Substitutions in an antibody Fv against an Enterococcus DUF4649 domain-containing protein

Target sequence: MMLEIHYSVAGAEEVKKYDKASDFVGAQYKEVPDLQDNYQVTKVLLDGKEIELDDKTIGGLFNYLNK

Starting Fv, heavy and light chains: VH: EVKLEESGGGLVQPGGSMKLSCAASGFTFSDYYMNWVRQSPEKGLEWVAEIGKSIFPDAIYYAESVKERFTILRDDSKSSVYLQMNSLRAEDTGIYYCSRVDQRGNRRGSPIMDVWGAGTTVTVSS VL: DIQMTQSPTSLSASVGETVTITCRTSENIGKWLTWYQQKQGKSPQVLVYNSNKLEDGVPSRFSGSGSGTQYSLKINSLQPEDFGTYYCQHYEIGSATFGGGTKLEIK

A model of the two together, with the target as the first chain:
Amino acid sequence: MMLEIHYSVAGAEEVKKYDKASDFVGAQYKEVPDLQDNYQVTKVLLDGKEIELDDKTIGGLFNYLNK
Amino acid sequence: EVKLEESGGGLVQPGGSMKLSCAASGFTFSDYYMNWVRQSPEKGLEWVAEIGKSIFPDAIYYAESVKERFTILRDDSKSSVYLQMNSLRAEDTGIYYCSRVDQRGNRRGSPIMDVWGAGTTVTVSS
Amino acid sequence: DIQMTQSPTSLSASVGETVTITCRTSENIGKWLTWYQQKQGKSPQVLVYNSNKLEDGVPSRFSGSGSGTQYSLKINSLQPEDFGTYYCQHYEIGSATFGGGTKLEIK
């Protein structure tokens, strides 16, 4: 289940991809997470299908997937 | 009460196959990552495999020593996790535990293997 | 893969003594280290998580410390029920490594 995250840092658009959505969840548990919780999420794709978040932040995405 | 109960162990010849089962109760099974960990006198505790919660169907991970010989599976309708073991070797002998991973609630805390079963013994011998 | 070297492999001590068990890691794992106690014939039980947090119900004579690549479990004033085997562990989703264990025996 590939995860593709589009997010904004200081007005610049960035993209981060994970081969498995579970790998993102694991990366966010690290002492230094891959992505900061407060980064704004502009688009998220799971296996190419866009999902909608209530909380459009990396922290919101983590909570959405970790339910 | 949260419980895990392994079964399916026994004596098997080298090159043989065996399927272990772990029945879970007392929690929402589909929400949890599950693991198999084995123990032998020579190597102590050794992680074997992990399977992610039901919303992550491809979250399947193996120790290098068992990759391509073992298959971890879950069946949420039976609240069970399984370990299919093929091409068994003497070094696969040990007590096999299933364990649950506590990863809910605490975003800043490390996930841990918080609940373990009592284990089932696998003996690979001629 | 992370290698975890636990020392000593075995330890004899008397009731009332203080002992320290160490775990060294091949790379920095921060505070993500767990200590387990395993009594004969039982499955492992969490003692300490996040390197220094006591699991509920664990006596305060147990304490964990360390970060980075060096970690310790200290047991003050040993009791008869403390004898058994102790394991350190690093866990992350998709990977787990245990130390080789420390067998604690009564002298």

The site on this DUF4649 protein is largely helical, taking in target Ser22, Asp23, Val25, Gly26, Tyr29, Phe62, Leu65 and Asn66, with loop residues Met1, Lys20, Lys30, Glu31 and Asp37 around it. At the start, CDR-H2 lies near target Met1, Lys20 and Asn66, CDR-H3 reaches Tyr29 and Asp37, and the light chain meets the stretch from Val25 to Glu31.

All structures and binding effects here are computed rather than measured, and may be mistaken. Numbering runs sequentially along each chain, without an antibody scheme. Each mutant is made from, and compared with, the best design so far, which we call the incumbent.

1. Problem: Does light Glu92→Asp impair binding? Solution: Yes, predicted binding is impaired. This CDR-L3 glutamate has no steady contact with the target, yet shortening it leaves the mutant without a reliable pose. The contacts offer no explanation, and we keep the starting design.

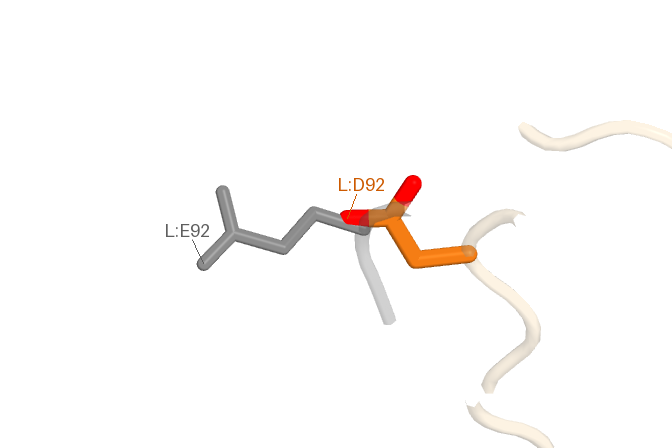
Light Glu92→Asp, with no target residue near enough to draw; in the close-ups the old side chain is gray, the new one orange and target residues blue. The close-ups each come from a single predicted structure, whose polar contacts are dashed; the discussion ignores those that don't recur across predictions.

2. Problem: Does the heavy Pro111→Lys mutant bind more tightly or more loosely than the incumbent? Solution: More loosely, by prediction. The CDR-H3 proline rests against target Tyr29, while the lysine mutant cannot be placed with confidence. A flexible, charged side chain probably replaces neither the ring's packing nor its restraint on the loop.

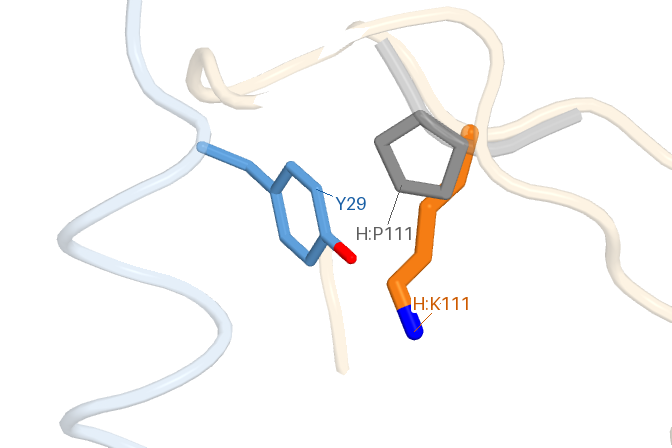
Heavy Pro111→Lys beside target Tyr29, with the mutant laid onto the earlier pose.

3. Problem: The claim is that heavy Ala59→Thr makes a better binder. Agree or disagree? Solution: Disagree; it is predicted to bind worse. Ala59, in CDR-H2, only grazes target Lys20 and Ser22, and with threonine the pose becomes uncertain. The branched side chain may crowd this turn.

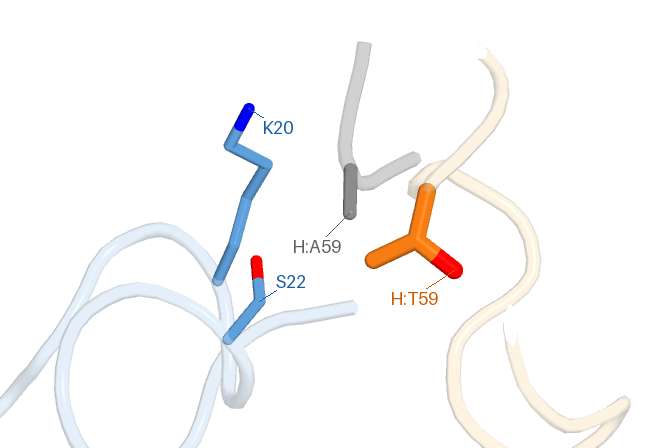
Heavy Ala59→Thr with target Lys20 and Ser22.

4. Problem: Is heavy Arg107→Val a favourable change? Solution: No, it is modelled as unfavourable. From CDR-H3, the arginine forms a salt bridge with target Asp37 and lies against Phe62. The mutant has no dependable pose, plausibly because valine lacks both the charge and the reach.

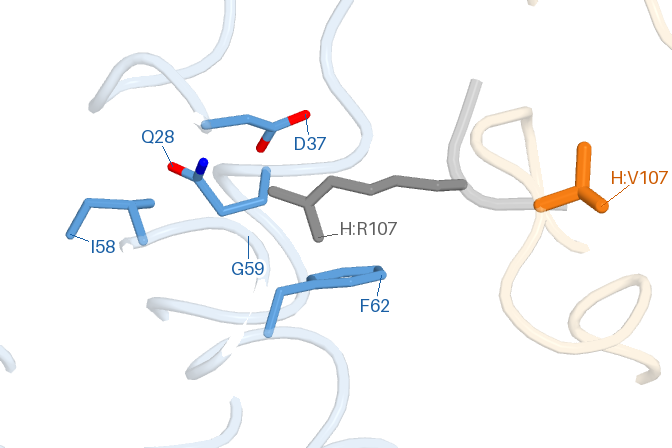
Heavy Arg107→Val with target residues including Asp37 and Phe62.

5. Problem: Does heavy Phe56→His impair binding? Solution: No, it greatly improves predicted binding, and this mutant becomes the incumbent. The CDR-H2 phenylalanine packs against target Met1, Ala21, Ser22, Val25 and Leu65. Histidine keeps the Val25 contact and hydrogen-bonds to Asn66 and the Leu65 backbone, which suggests that this pocket's polar rim suits a ring with nitrogens.

The pose also shifts. Heavy Ile55 now rests on target Asn66, heavy Asp58 hydrogen-bonds to target Ser22, and light Trp32 makes a backbone hydrogen bond to target Glu31. Heavy Tyr33 and Lys53 give up their hydrogen bonds to target Ser22 and Asn66, respectively. The gain may owe something to this whole rearrangement.

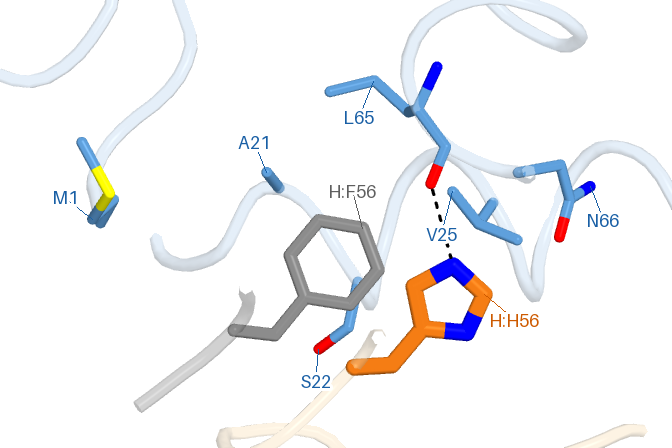
Heavy Phe56→His with target Met1, Ala21, Ser22, Val25, Leu65 and Asn66.

6. Problem: Does light Glu92→Arg make binding tighter or looser? Solution: Far looser, in the prediction. In the incumbent, Glu92 lies against target Lys30. Arginine would bring a positive charge up to that lysine, and repulsion may be why no trustworthy pose emerges.

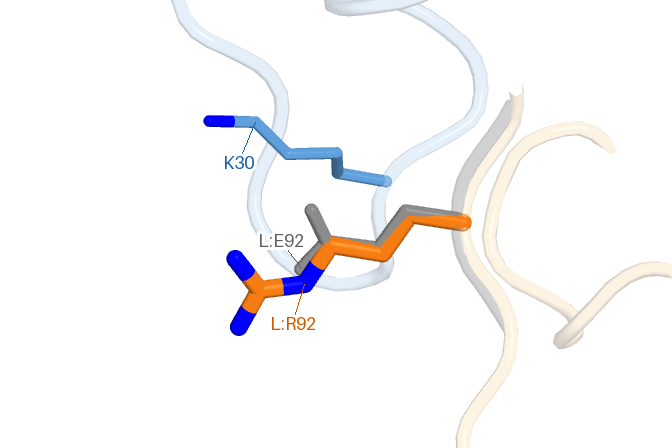
Light Glu92→Arg beside target Lys30, with the mutant laid onto the earlier pose.

7. Problem: Suppose we claim that light Gly30→Asn beats the incumbent. Do you agree? Solution: Disagree; it is expected to bind much worse. The CDR-L1 glycine brushes target Glu31, whereas asparagine makes no lasting contact. Light Lys31 and Trp32 lose their backbone hydrogen bonds to target Glu31, and light Glu92 leaves target Lys30, although heavy Asp58 gains a hydrogen bond to the target's Ala21 backbone. Perhaps the loop needs glycine's backbone freedom.

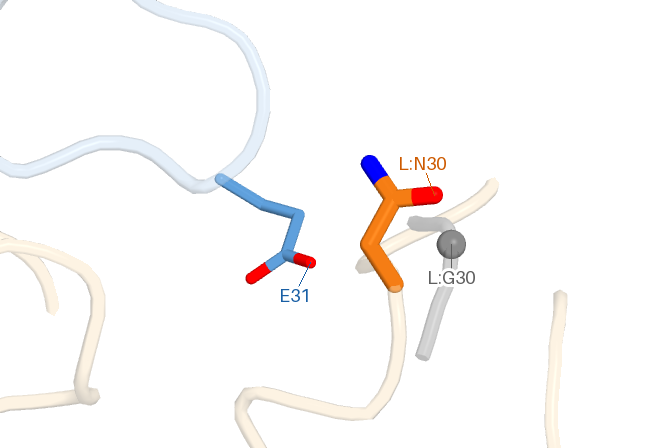
Light Gly30→Asn with target Glu31.

8. Problem: Would you call light Ile29→Phe favourable? Solution: No, it is computed to be unfavourable. Both residues make only glancing contact with target Glu31, so the contacts do not account for the result. A larger ring might fit poorly beneath CDR-L1.

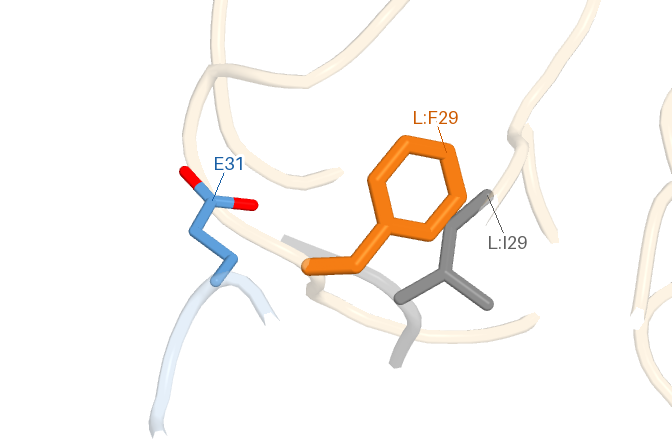
Light Ile29→Phe with target Glu31.

9. Problem: Does heavy Asp58→Ser impair binding? Solution: Yes, predicted binding is severely impaired. This CDR-H2 aspartate hydrogen-bonds to target Ser22 and the Met1 backbone, and lies against Lys20, to which it also makes a backbone hydrogen bond. The serine mutant finds no convincing pose. A short, neutral hydroxyl probably cannot sustain a network built around a carboxylate.

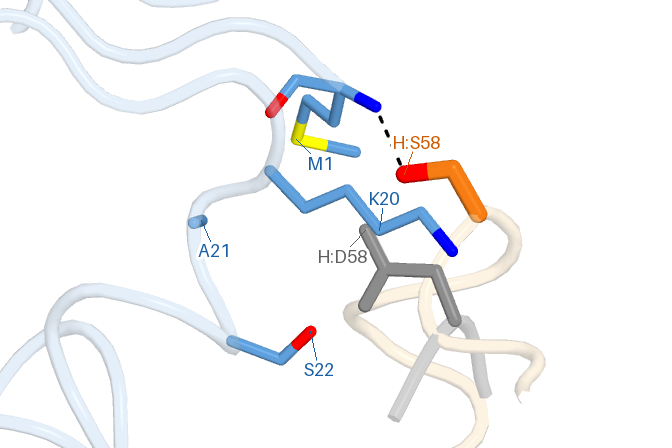
Heavy Asp58→Ser with target Met1, Lys20, Ala21 and Ser22.

10. Problem: Will the light Gly30→Tyr mutant hold the target more tightly or more loosely? Solution: Much more loosely, as modelled. Tyrosine packs against target Glu31 and Val32, where glycine hardly reaches Glu31. But light Lys31 and Trp32 again lose their backbone hydrogen bonds to target Glu31. Asparagine and tyrosine cause the same loss, suggesting that a side chain here disturbs the loop's approach.

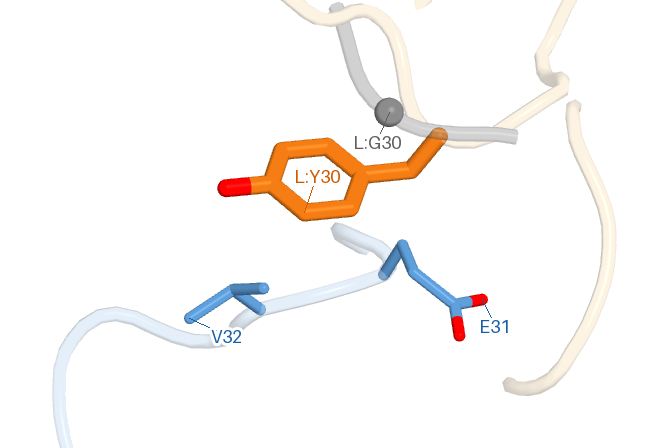
Light Gly30→Tyr with target Glu31 and Val32.

11. Problem: The claim is that heavy Tyr33→Asp improves on the incumbent. Agree or disagree? Solution: Disagree; predicted binding is worse. The CDR-H1 tyrosine now just skims target Val25 and Tyr29, and aspartate has no steady contact, though heavy Tyr61 gains a hydrogen bond to target Ser22. An aromatic ring may suit the edge of this hydrophobic patch better than a charge does.

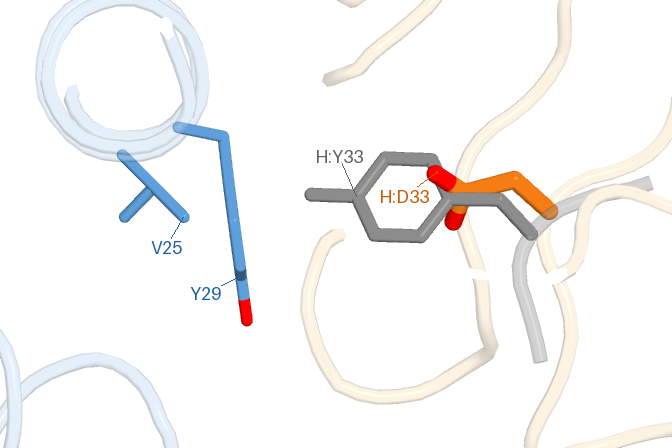
Heavy Tyr33→Asp with target Val25 and Tyr29.

12. Problem: Is heavy Lys53→Thr a change for the better? Solution: No, the prediction is unfavourable. In this incumbent the CDR-H2 lysine lightly touches target Tyr29 and Asn66, and threonine keeps no stable contact. Reach may matter, but such faint contacts explain little.

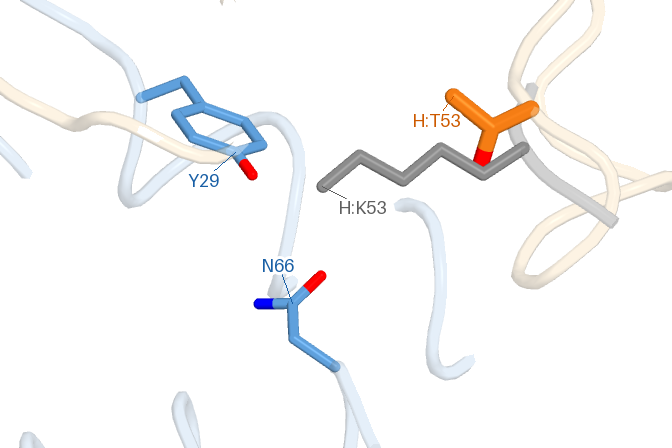
Heavy Lys53→Thr with target Tyr29 and Asn66.

13. Problem: Does heavy Gln103→Val impair binding? Solution: No, it improves predicted binding, and we carry it forward alongside heavy His56. Both glutamine and valine pack against target Tyr29 from CDR-H3, so the contacts alone do not explain the gain. The glutamine no longer shows the hydrogen bonds it made in the starting design, and a compact nonpolar side chain may suit the aromatic ring better.

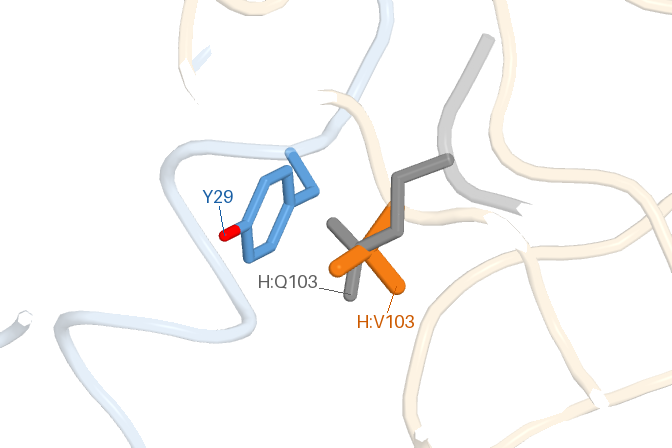
Heavy Gln103→Val with target Tyr29.

14. Problem: Does heavy Asp58→Arg tighten or loosen binding? Solution: It is predicted to loosen it greatly. Aspartate holds target Lys20 and Ser22, while the arginine mutant has no credible pose. Arginine brings bulk and positive charge beside that lysine. Taken with the serine mutant, this points to a need for a short acidic side chain.

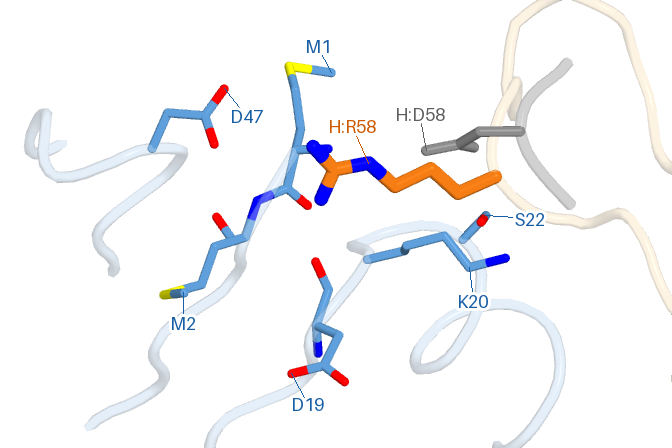
Heavy Asp58→Arg, laid onto the earlier pose, with target residues including Met1, Lys20 and Ser22.

15. Problem: Consider the claim that heavy His56→Asn gives a better binder. Do you agree? Solution: Disagree; it is computed to bind far worse. Asparagine keeps the hydrogen bond to the target's Leu65 backbone but loses histidine's packing on Ser22 and Val25. New contacts from heavy Ile55 to target Lys67, and from the heavy Asp58 backbone to target Ser22, do not compensate. Phenylalanine offers a ring and asparagine a hydrogen bond, but this pocket appears to want both.

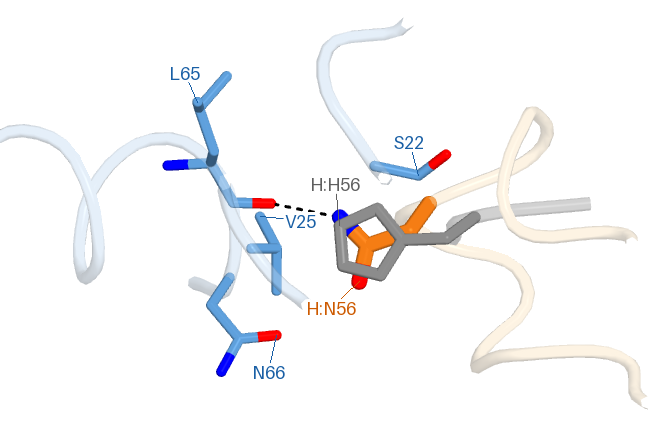
Heavy His56→Asn with target Ser22, Val25, Leu65 and Asn66.

16. Problem: Is light Ile29→Asp favourable? Solution: No, it is modelled as strongly unfavourable. Isoleucine's faint contact with target Glu31 disappears, as does the backbone hydrogen bond from light Lys31 to that glutamate. Heavy Arg107 comes off target Tyr29 and Phe62, while heavy Arg108 gains a salt bridge to target Asp37. Given the phenylalanine mutant too, isoleucine probably supports CDR-L1 through both its size and its nonpolar character.

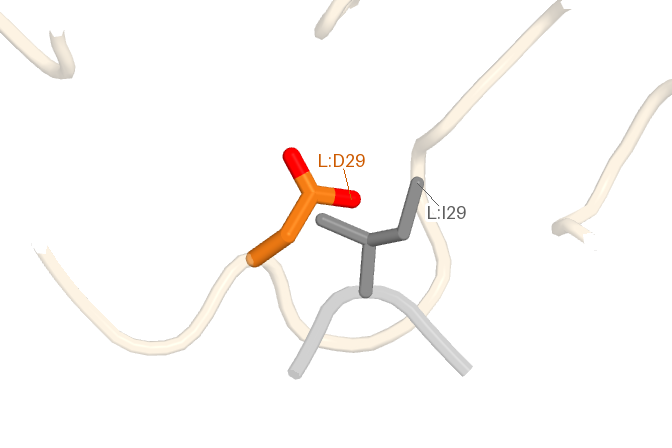
Light Ile29→Asp, with no target residue near enough to draw.

17. Problem: In the present incumbent, does light Glu92→Asp impair binding? Solution: No, predicted binding improves, and this mutant becomes the incumbent. Both acids pack against target Lys30, so the contacts leave the gain unexplained, though the shorter one may sit more snugly. The same substitution ranked worse in the starting design, where position 92 had no steady contact. Its value seems to depend on the background, which now includes heavy His56, heavy Val103 and a shifted pose.

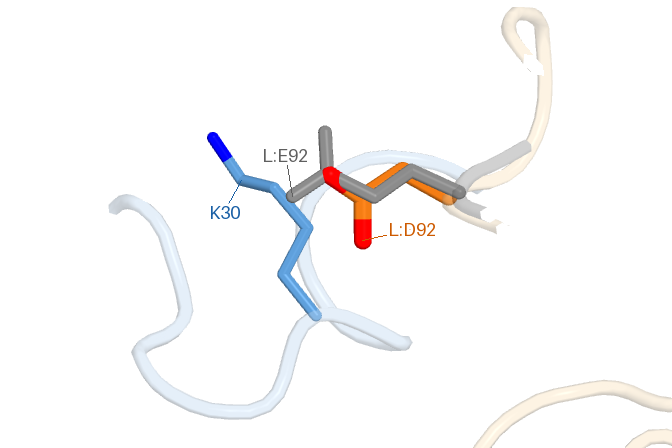
Light Glu92→Asp with target Lys30.

18. Problem: Does the heavy Gly105→Arg mutant bind more tightly or more loosely? Solution: Far more loosely, by prediction. The CDR-H3 glycine has no steady contact, whereas arginine forms a salt bridge with target Asp37, hydrogen-bonds to the Gln28 backbone and packs on Phe62. Light Asp92 also gains a salt bridge to target Lys30. However, heavy Lys53 loses a hydrogen bond to target Asn66, heavy Arg107 leaves target Tyr29, and light Lys31 loses its backbone bond to target Glu31. The new arginine may intrude on the patch that Arg107 serves, unsettling the wider interface.

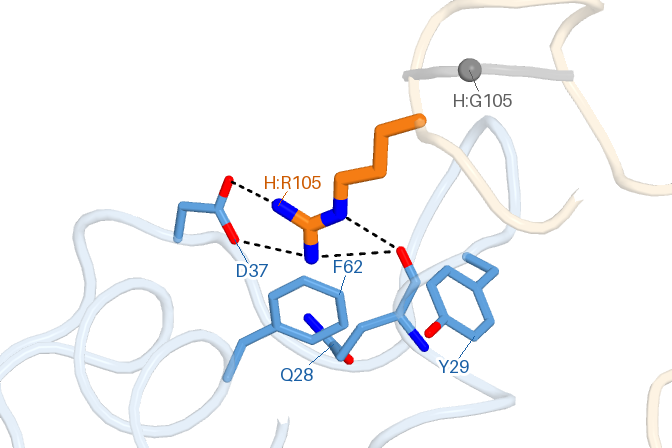
Heavy Gly105→Arg with target Gln28, Tyr29, Asp37 and Phe62, the old binder laid onto the new pose.

The best design overall combines heavy Phe56→His, heavy Gln103→Val and light Glu92→Asp. It is predicted to bind far better than the starting design, with a confidently modelled interface.

Final Fv: VH: EVKLEESGGGLVQPGGSMKLSCAASGFTFSDYYMNWVRQSPEKGLEWVAEIGKSIHPDAIYYAESVKERFTILRDDSKSSVYLQMNSLRAEDTGIYYCSRVDVRGNRRGSPIMDVWGAGTTVTVSS VL: DIQMTQSPTSLSASVGETVTITCRTSENIGKWLTWYQQKQGKSPQVLVYNSNKLEDGVPSRFSGSGSGTQYSLKINSLQPEDFGTYYCQHYDIGSATFGGGTKLEIK

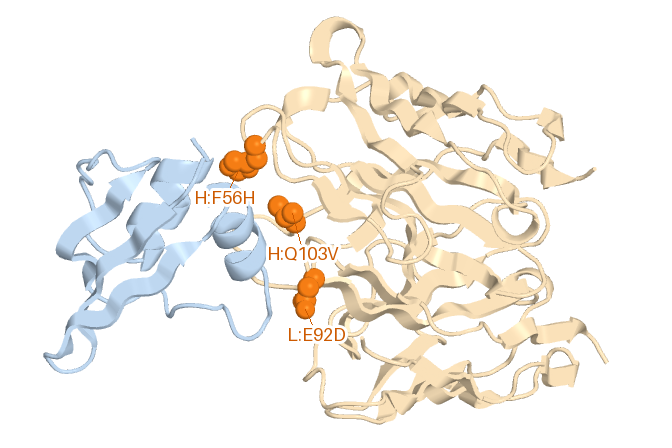
The whole final complex, with the target pale blue, the binder pale orange and the side chains that differ from the start as orange spheres.

What, then, does this target want? In CDR-H2, the predictions favour a polar ring at heavy 56, where histidine packs on target Ser22 and Val25 and hydrogen-bonds to the Leu65 backbone. They favour aspartate at heavy 58, facing target Met1, Lys20 and Ser22. Heavy Lys53 and Ile55 meet target Asn66, and framework heavy Tyr61 hydrogen-bonds to target Asp23.

Around target Tyr29, the favoured arrangement is nonpolar packing from heavy Val103 and light Ile93, with heavy Arg107 spanning target Tyr29, Phe62 and Asp37. At target Lys30, a short acid at light 92 is preferred in this background. Light Trp32 packs on target Lys30 and Glu31, and the CDR-L1 backbone hydrogen-bonds to that glutamate, apparently helped by light Ile29 and Gly30.

The predictions argue against positive charge at heavy 58 or light 92, against replacing the glycines at light 30 or heavy 105, and against shortening heavy Tyr33, Lys53 or Arg107. Heavy Ala59 and Pro111, tested only in the starting design, also do better left alone. Above all, they favour preserving the existing network over adding a contact that displaces it.